# Side-chain substitutions in a minibinder against Cmr5

A phenylalanine projects from a helix of Cmr5, a CRISPR type III-B/RAMP module-associated protein from Pyrococcus furiosus, offering its aromatic ring to a partner. A 73-residue minibinder was modelled against the surface around this ring and then altered trial by trial. All structures were predicted, and every outcome was computed from them rather than measured.

Target sequence: MEIDKGLAKFGDSLINFLYSLALTEFLGKPTGDRVPNASLAIALDLTGLSKNLRRVDKHAKGDYAEALIAKAWLMGLISEREAVEIIKKNLTPEVLDFSKKKEAIGRALAPLLVIISERLTSSQV

Starting binder: GEEEEEEEEEIREEVEDFGQVLPWIKKDFAEMLEILEEHGVDELVEELRAMFRRTLALVEFIMRRRLEESAEN

Predicted starting complex, target first:
């Protein structure tokens, strides 16, 4: 199944924006960072959503997560404020530790993906 | 017309100010805006602009609190 390039590109920009804002609020100072594609794949794995995807396609997992996030926001299923609060509640100082960063960011994003997936599923029926 | 151009110009000025403090936010917003404008979805463009304005207000609040904390010392 092909992923819409525009949707994944929008989702990439969107999640970087949301994560950086959550990090800013968490630290109480302007702080920006990029969300590694690997962190998005980890988040999908933690939610169980990746079971329908081939595991050898790491980049595809990240792109799929980006597309889900973008779709949910564009459909009005989640606001930036709610998304930021969810991410912020799950941040830990490990996101600043180089050796632990990828997994820590993934753990912070997993609850967001769960809520988004549930809302996308509910909007079908 | 003129009201839409004024609003767009005001938003552009806010994005540039934001970019001096938080350049990654300016970059991410500009990329999202470009994609939405390319697809011509006016309602979603308005949603994105509202998100950006709320973000600017929050960052300004955080910056003000940091300056107040510095002034106490």
């Amino acid at each position: 199944m092909e992923i819409d390039k525009g949707l994944a590109k929008f989702g990439d920009s969107l999640i970087n924006f949301l994560y950086s804002l959550a990090l800013t609020e968490f630290l109480g100072k302007p702080t920006g960072d990029r969300v590694p594609n690997a962190s998005l794949a980890i988040a999908l794995d933690l939610t169980g959503l990746s079971k329908n995807l081939r595991r050898v396609d790491k980049h595809a997992k990240g792109d799929y997560a980006e597309a889900l996030i973008a779709k949910a926001w564009l459909m009005g299923l989640i606001s930036e404020r709610e998304a930021v609060e969810i991410i912020k509640k799950n941040l830990t100082p490990e996101v600043l530790d180089f050796s632990k960063k990828k997994e820590a960011i993934g753990r912070a994003l997993a609850p967001l993906l769960v809520i988004i997936s549930e809302r996308l599923t509910s909007s079908q029926v | 017309g003129e009201e839409e151009e004024e609003e767009e110009e005001e938003i552009r000025e806010e994005v540039e100010d934001f970019g001096q403090v938080l350049p990654w936010i300016k970059k991410d917003f500009a990329e999202m805006l470009e994609i939405l404008e390319e697809h011509g979805v006016d309602e979603l463009v308005e949603e994105l602009r509202a998100m950006f304005r709320r973000t600017l207000a929050l960052v300004e609040f955080i910056m003000r609190r940091r300056l107040e904390e510095s002034a106490e010392n």

In the starting model, the binder's second helix lay along target Phe10, Ser13 and Phe17. Its third helix reached from target Trp73 and Glu80 to a loop containing Lys29 and Pro30. This design served as the first running best.

## Trial 1: Met51Asn + Arg54Lys

On binder helix 3, Met51 rested against target Phe17, Trp73 and Glu80, while Arg54 formed a salt bridge with that same glutamate. Together, the substitutions were predicted to be severely damaging, and the binder could not be placed reliably. Asparagine probably suited the aromatic patch poorly, and lysine may have paired less well with the acid, but their effects were not separated.

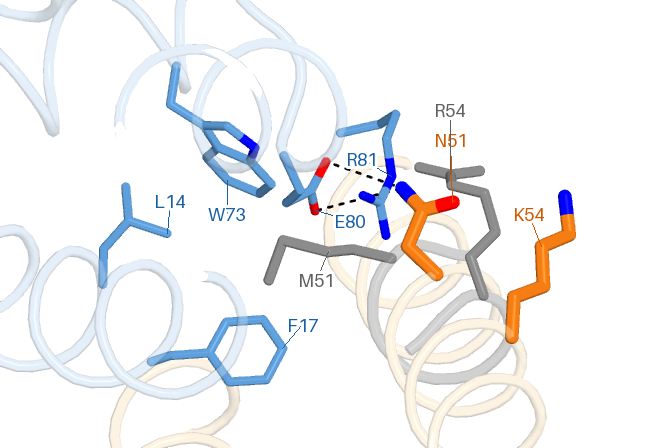
Met51Asn + Arg54Lys near target Phe17, Trp73 and Glu80, with old side chains gray, new ones orange and target residues blue. The close-ups each come from a single predicted structure, whose polar contacts are dashed; the discussion ignores those that don't recur across predictions.

## Trial 2: Asp28Thr + Leu44Ile

Asp28, on binder helix 2, touched target Asn16 and Phe17, hydrogen-bonded to the Phe17 backbone and formed a salt bridge with Arg34. Binder Leu44, on helix 3, only grazed target Trp73 and Leu74. The modelled interface deteriorated sharply, leaving no dependable arrangement. Neutral threonine cannot form the salt bridge, a plausible cause, although isoleucine may have contributed.

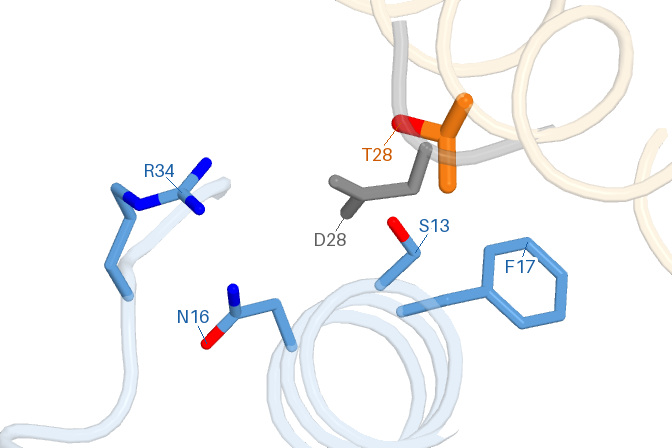
Asp28Thr beside target Ser13, Asn16, Phe17 and Arg34.

## Trial 3: Leu36Val

Binder Leu36, on helix 2, lay against target Phe10. Shortening it to valine was predicted to be severely damaging, and the binder's position became uncertain. Valine is also hydrophobic, but it probably fell short of the ring, and its branching near the backbone is less favorable in a helix.

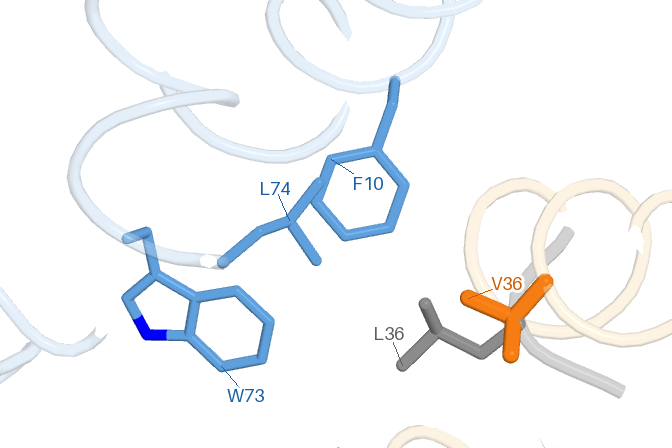
Leu36Val with target Phe10, Trp73 and Leu74.

## Trial 4: Glu31Ala + Met51Val

Glu31, on binder helix 2, hydrogen-bonded to target Ser13, and binder Met51 spanned target Phe17, Trp73 and Glu80. With both shortened, the modelled interface deteriorated, and no reliable complex emerged. Either alanine's inability to make that hydrogen bond or valine's limited reach could have been responsible.

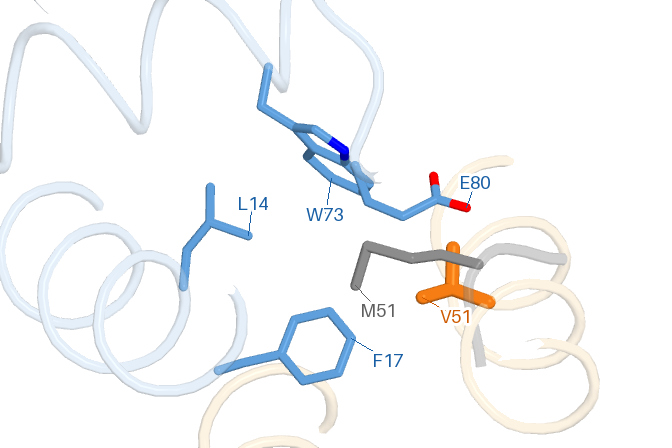
Met51Val among target Leu14, Phe17, Trp73 and Glu80.

## Trial 5: Thr55Val + Arg66Met

On binder helix 3, Thr55 met target Phe17 and Leu21. Farther along, binder Arg66 leaned on target Lys29 and hydrogen-bonded to the Gly28 backbone. The pair was predicted to be damaging. Both substitutions removed polar groups, but without a trustworthy placement the cause remained unclear.

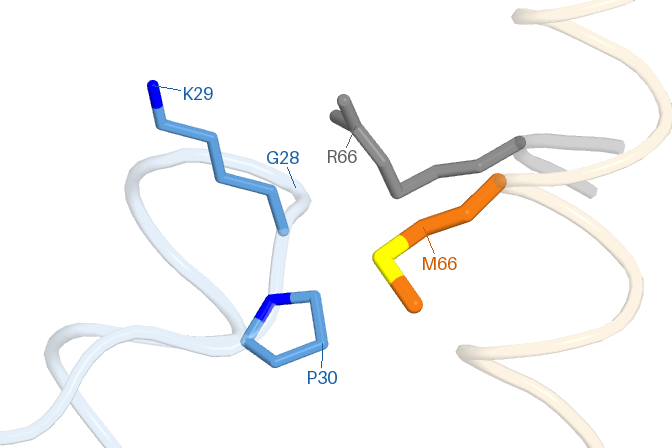
Arg66Met near target Gly28, Lys29 and Pro30, with the variant superimposed on the earlier design's pose.

## Trial 6: Leu44Val

Binder Leu44 made only glancing contact with target Trp73 and Leu74. When it became valine, the modelled interface deteriorated and the docking was uncertain. Such marginal contacts do not explain the loss. Leucine may have supported the binder's own helix better than a beta-branched residue, which would also fit the isoleucine in trial 2.

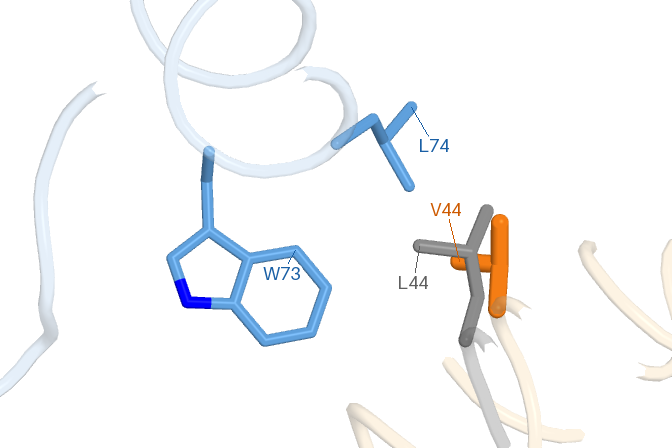
Leu44Val beside target Trp73 and Leu74.

## Trial 7: Val59Phe

Val59, on binder helix 3, scarcely reached target Leu21. Phenylalanine was predicted to be tolerated, with no clear gain, and was not carried forward. Its ring contacted target Leu21 and Thr24, while binder Val21 gained contact with target Gly32 and binder Trp24 with target Arg34. There was apparently room for bulk here, but added contact did not ensure a better design.

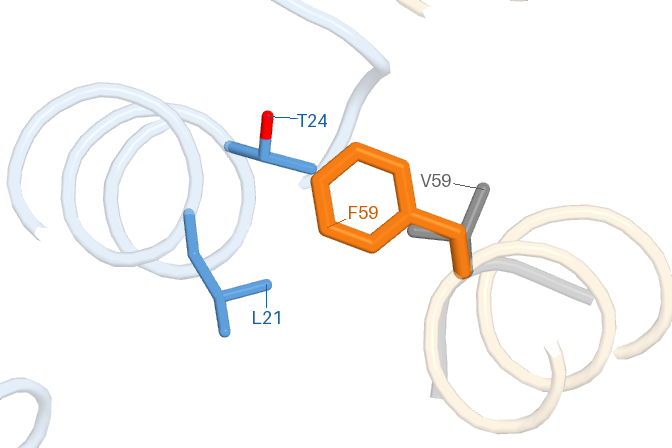
Val59Phe next to target Leu21 and Thr24.

## Trial 8: Ile35Gln + Arg66Lys

Ile35, on binder helix 2, sat against target Lys9 and Phe10, and binder Arg66 engaged target Gly28 and Lys29. This combination was predicted to be damaging, with no well-defined complex. A polar amide probably made a poorer neighbor for the Phe10 ring, though the lysine could have shared the blame.

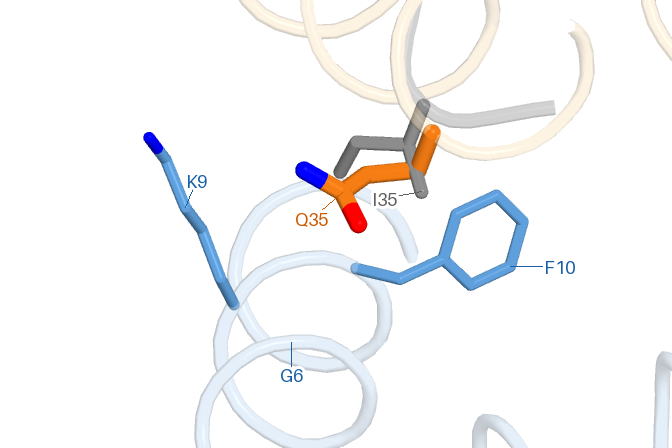
Ile35Gln with target Gly6, Lys9 and Phe10.

## Trial 9: Leu22Ile + Ile25Leu

On binder helix 2, Leu22 had no persistent target contact, whereas Ile25 touched target Phe17. The modelled interface was about as good as before, so the starting design remained the running best. Binder Ile22 still lacked a steady partner, and Leu25 kept the contact with the ring. Elsewhere, binder Trp24 met target Arg34 and binder Ile62 met target Lys29, but Arg66 lost its hydrogen bond to target Gly28. Exchanging these isomers seemingly preserved the hydrophobic fit.

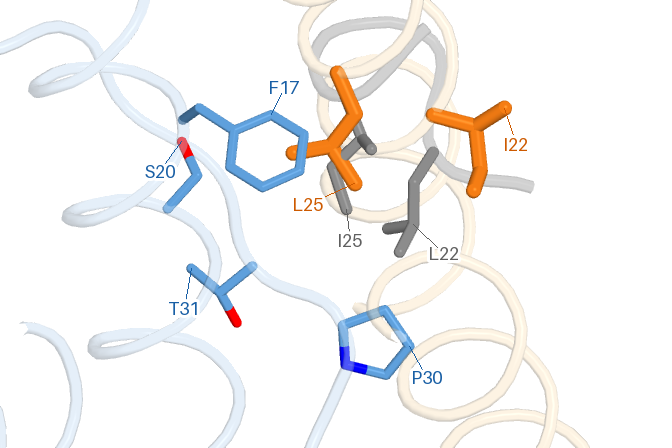
Leu22Ile + Ile25Leu near target Phe17, Ser20, Pro30 and Thr31.

## Trial 10: Asp28Glu + Arg66Gly

Binder Asp28 linked target Arg34 and the Phe17 backbone, while binder Arg66 reached the target loop at Gly28 and Lys29. Replacing both made the modelled interface deteriorate, and the binder's orientation was unresolved. Glutamate kept the charge but may have been too long for the local geometry, and glycine left no side chain for the loop. Either could account for the result.

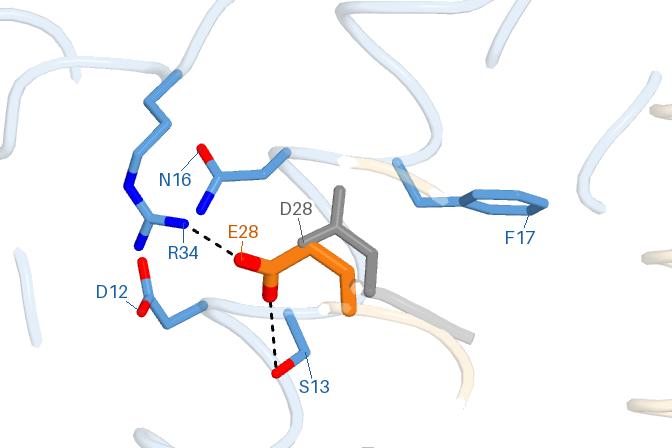
Asp28Glu among target Ser13, Asn16, Phe17 and Arg34.

## Trial 11: Ile25Leu + Arg66Tyr

Binder Ile25 bordered target Phe17, and binder Arg66 contacted target Lys29 and the Gly28 backbone. The pair was predicted to be advantageous, and both substitutions entered the running best. Leu25 stayed on Phe17, and Tyr66 lay against Lys29 without the backbone hydrogen bond. Binder Phe52 also reached target Phe17, and binder Ile62 reached target Thr24 and Lys29. A flat ring can cover lysine's hydrocarbon stem, which may have helped, though this trial did not isolate it.

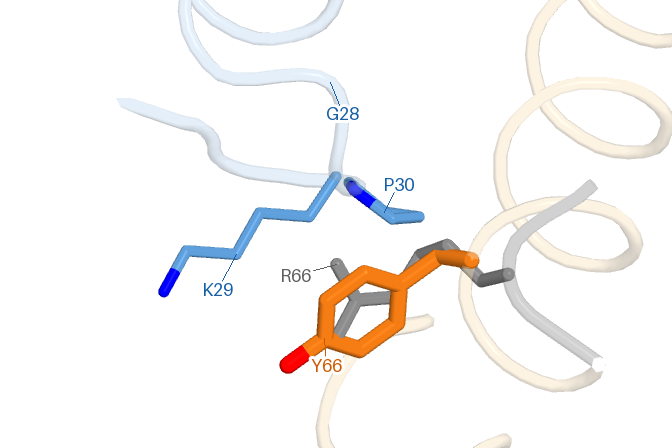
Arg66Tyr beside target Gly28, Lys29 and Pro30.

## Trial 12: Arg54Tyr

In the new running best, binder Arg54 still paired with target Glu80. Tyrosine here was predicted to be severely damaging, and no credible placement remained. Loss of the salt bridge was the likely reason. Charge alone might not suffice either, since lysine appeared in the poor variant of trial 1, albeit with another substitution.

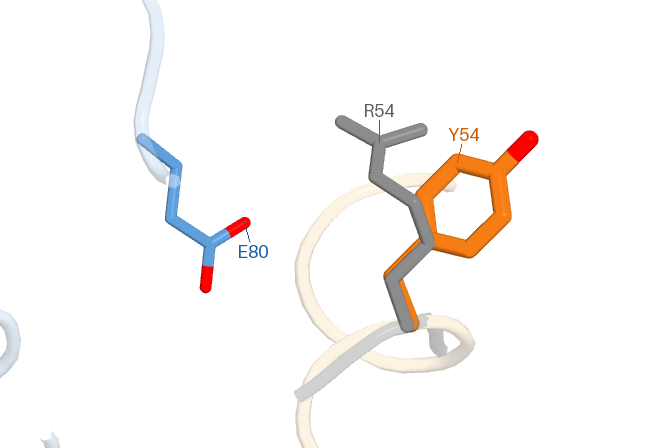
Arg54Tyr and target Glu80.

## Trial 13: Ile35Phe

Binder Ile35 contacted Lys9 and Phe10 on a target helix. With phenylalanine, the modelled interface improved, and the substitution was carried forward. The ring settled against target Gly6, Leu7 and Phe10. Because glycine has no side chain, it probably left a shallow hollow that a broad nonpolar ring could fill, a reading consistent with the glutamine variant in trial 8.

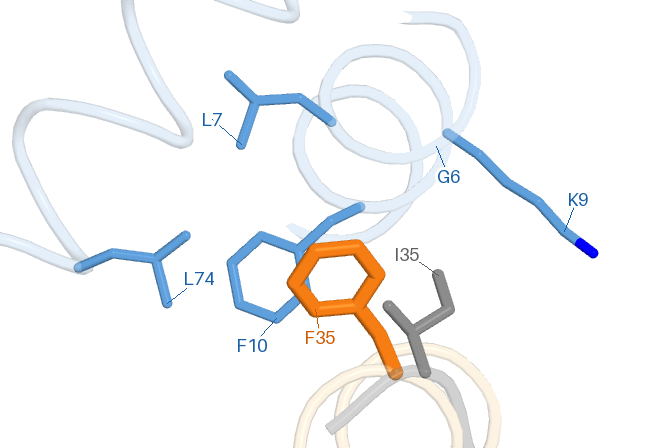
Ile35Phe with target Gly6, Leu7, Lys9 and Phe10.

## Trial 14: Glu47Arg + Thr55Gly

On binder helix 3, Glu47 only brushed target Trp73, while Thr55 rested on target Phe17 and Leu21. The two substitutions were predicted to be advantageous together and joined the running best. Arg47 lay along Trp73 and hydrogen-bonded to its backbone. Gly55 made little contact, but binder Met51 now reached target Leu14, and binder Leu58 reached target Leu21. Arginine can both cover a ring and donate hydrogen bonds, and glycine may have let the helix approach more closely. Neither was tested alone.

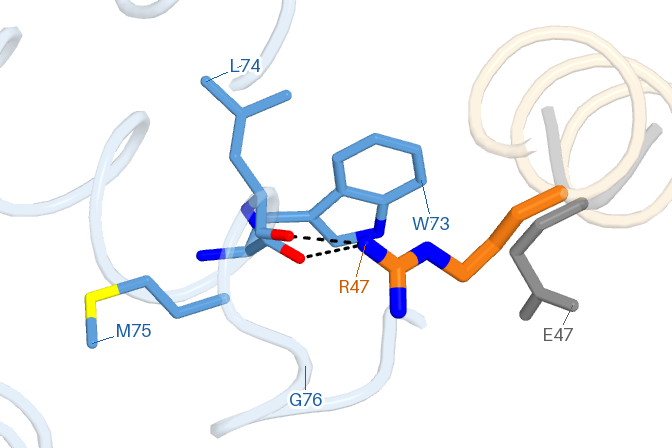
Glu47Arg near target Trp73, Leu74, Met75 and Gly76.

## Trial 15: Leu58Val + Ile62Val

Leu58, on binder helix 3, touched target Leu21 and Glu25. One turn along, binder Ile62 met target Thr24, Glu25, Gly28 and Lys29. The modelled interface deteriorated when both became valine, and the variant was set aside. Val58 lost target Leu21, while Val62 exchanged target Glu25 for Pro30. The shorter side chains probably covered this target helix less fully.

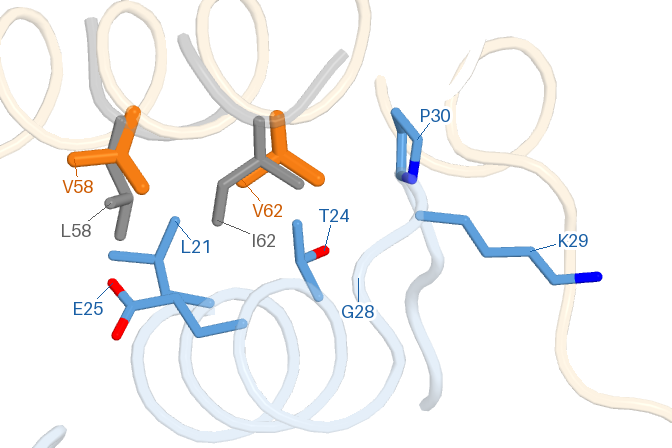
Leu58Val + Ile62Val alongside target Leu21, Thr24, Glu25, Gly28, Lys29 and Pro30.

## Trial 16: Tyr66Arg

Binder Tyr66 rested on target Lys29. Restoring the original arginine was predicted to be damaging, so tyrosine stayed. Arg66 still touched Lys29 but did not recover its hydrogen bond to target Gly28. Binder Glu14 and Leu44 gained contacts, whereas Val21, Trp24 and Asp28 lost links to target Thr31, Gly32 and the Phe17 backbone, respectively. This single substitution isolated a benefit of tyrosine, perhaps because it could flank the lysine without bringing like charges together.

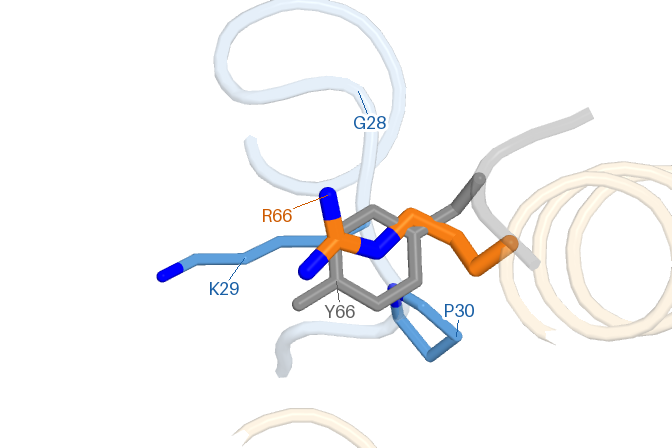
Tyr66Arg next to target Gly28, Lys29 and Pro30.

## The resulting design

The overall best came from trial 14 and carried Ile25Leu + Ile35Phe + Glu47Arg + Thr55Gly + Arg66Tyr. Its modelled interface was greatly improved over the start and was predicted with confidence.

Final binder: GEEEEEEEEEIREEVEDFGQVLPWLKKDFAEMLEFLEEHGVDELVERLRAMFRRGLALVEFIMRRYLEESAEN

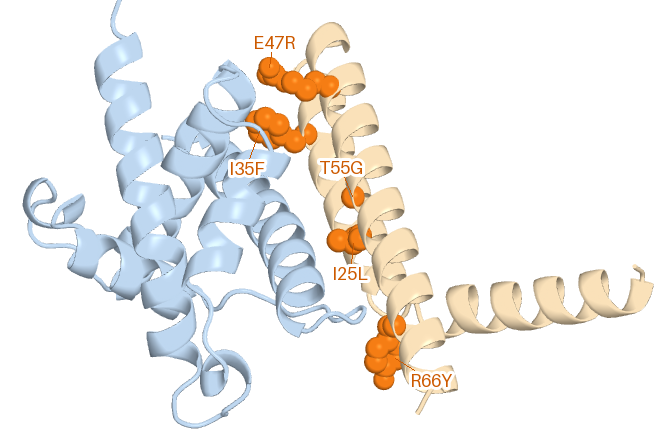
The final complex, with the target pale blue, the binder pale orange and side chains that differ from the start as orange spheres.

## What this target wants from a binder

The predictions favored a hydrophobic center with sufficient reach. Around target Phe10, this meant an aromatic ring at binder position 35 and leucine at 36. Binder Leu25, Met32, Met51 and Phe52 surrounded target Phe17, although positions 32 and 52 were never varied. Toward the target loop, the preferred binder residues were Leu58, Ile62 and Tyr66.

Around that center, the favored design kept specific polar pairings: binder Arg54 with target Glu80, binder Asp28 with target Arg34, and binder Glu31 with target Ser13. Of these, only Arg54 was tested alone. Binder Arg47, against target Trp73, was favored in combination with Gly55.

The predictions argued against valine at binder positions 36 and 44, tyrosine at 54 and a return to arginine at 66. Less directly, paired substitutions cautioned against altering Asp28, placing polar amides at 35 or 51, and shortening positions 51, 58 or 62 to valine.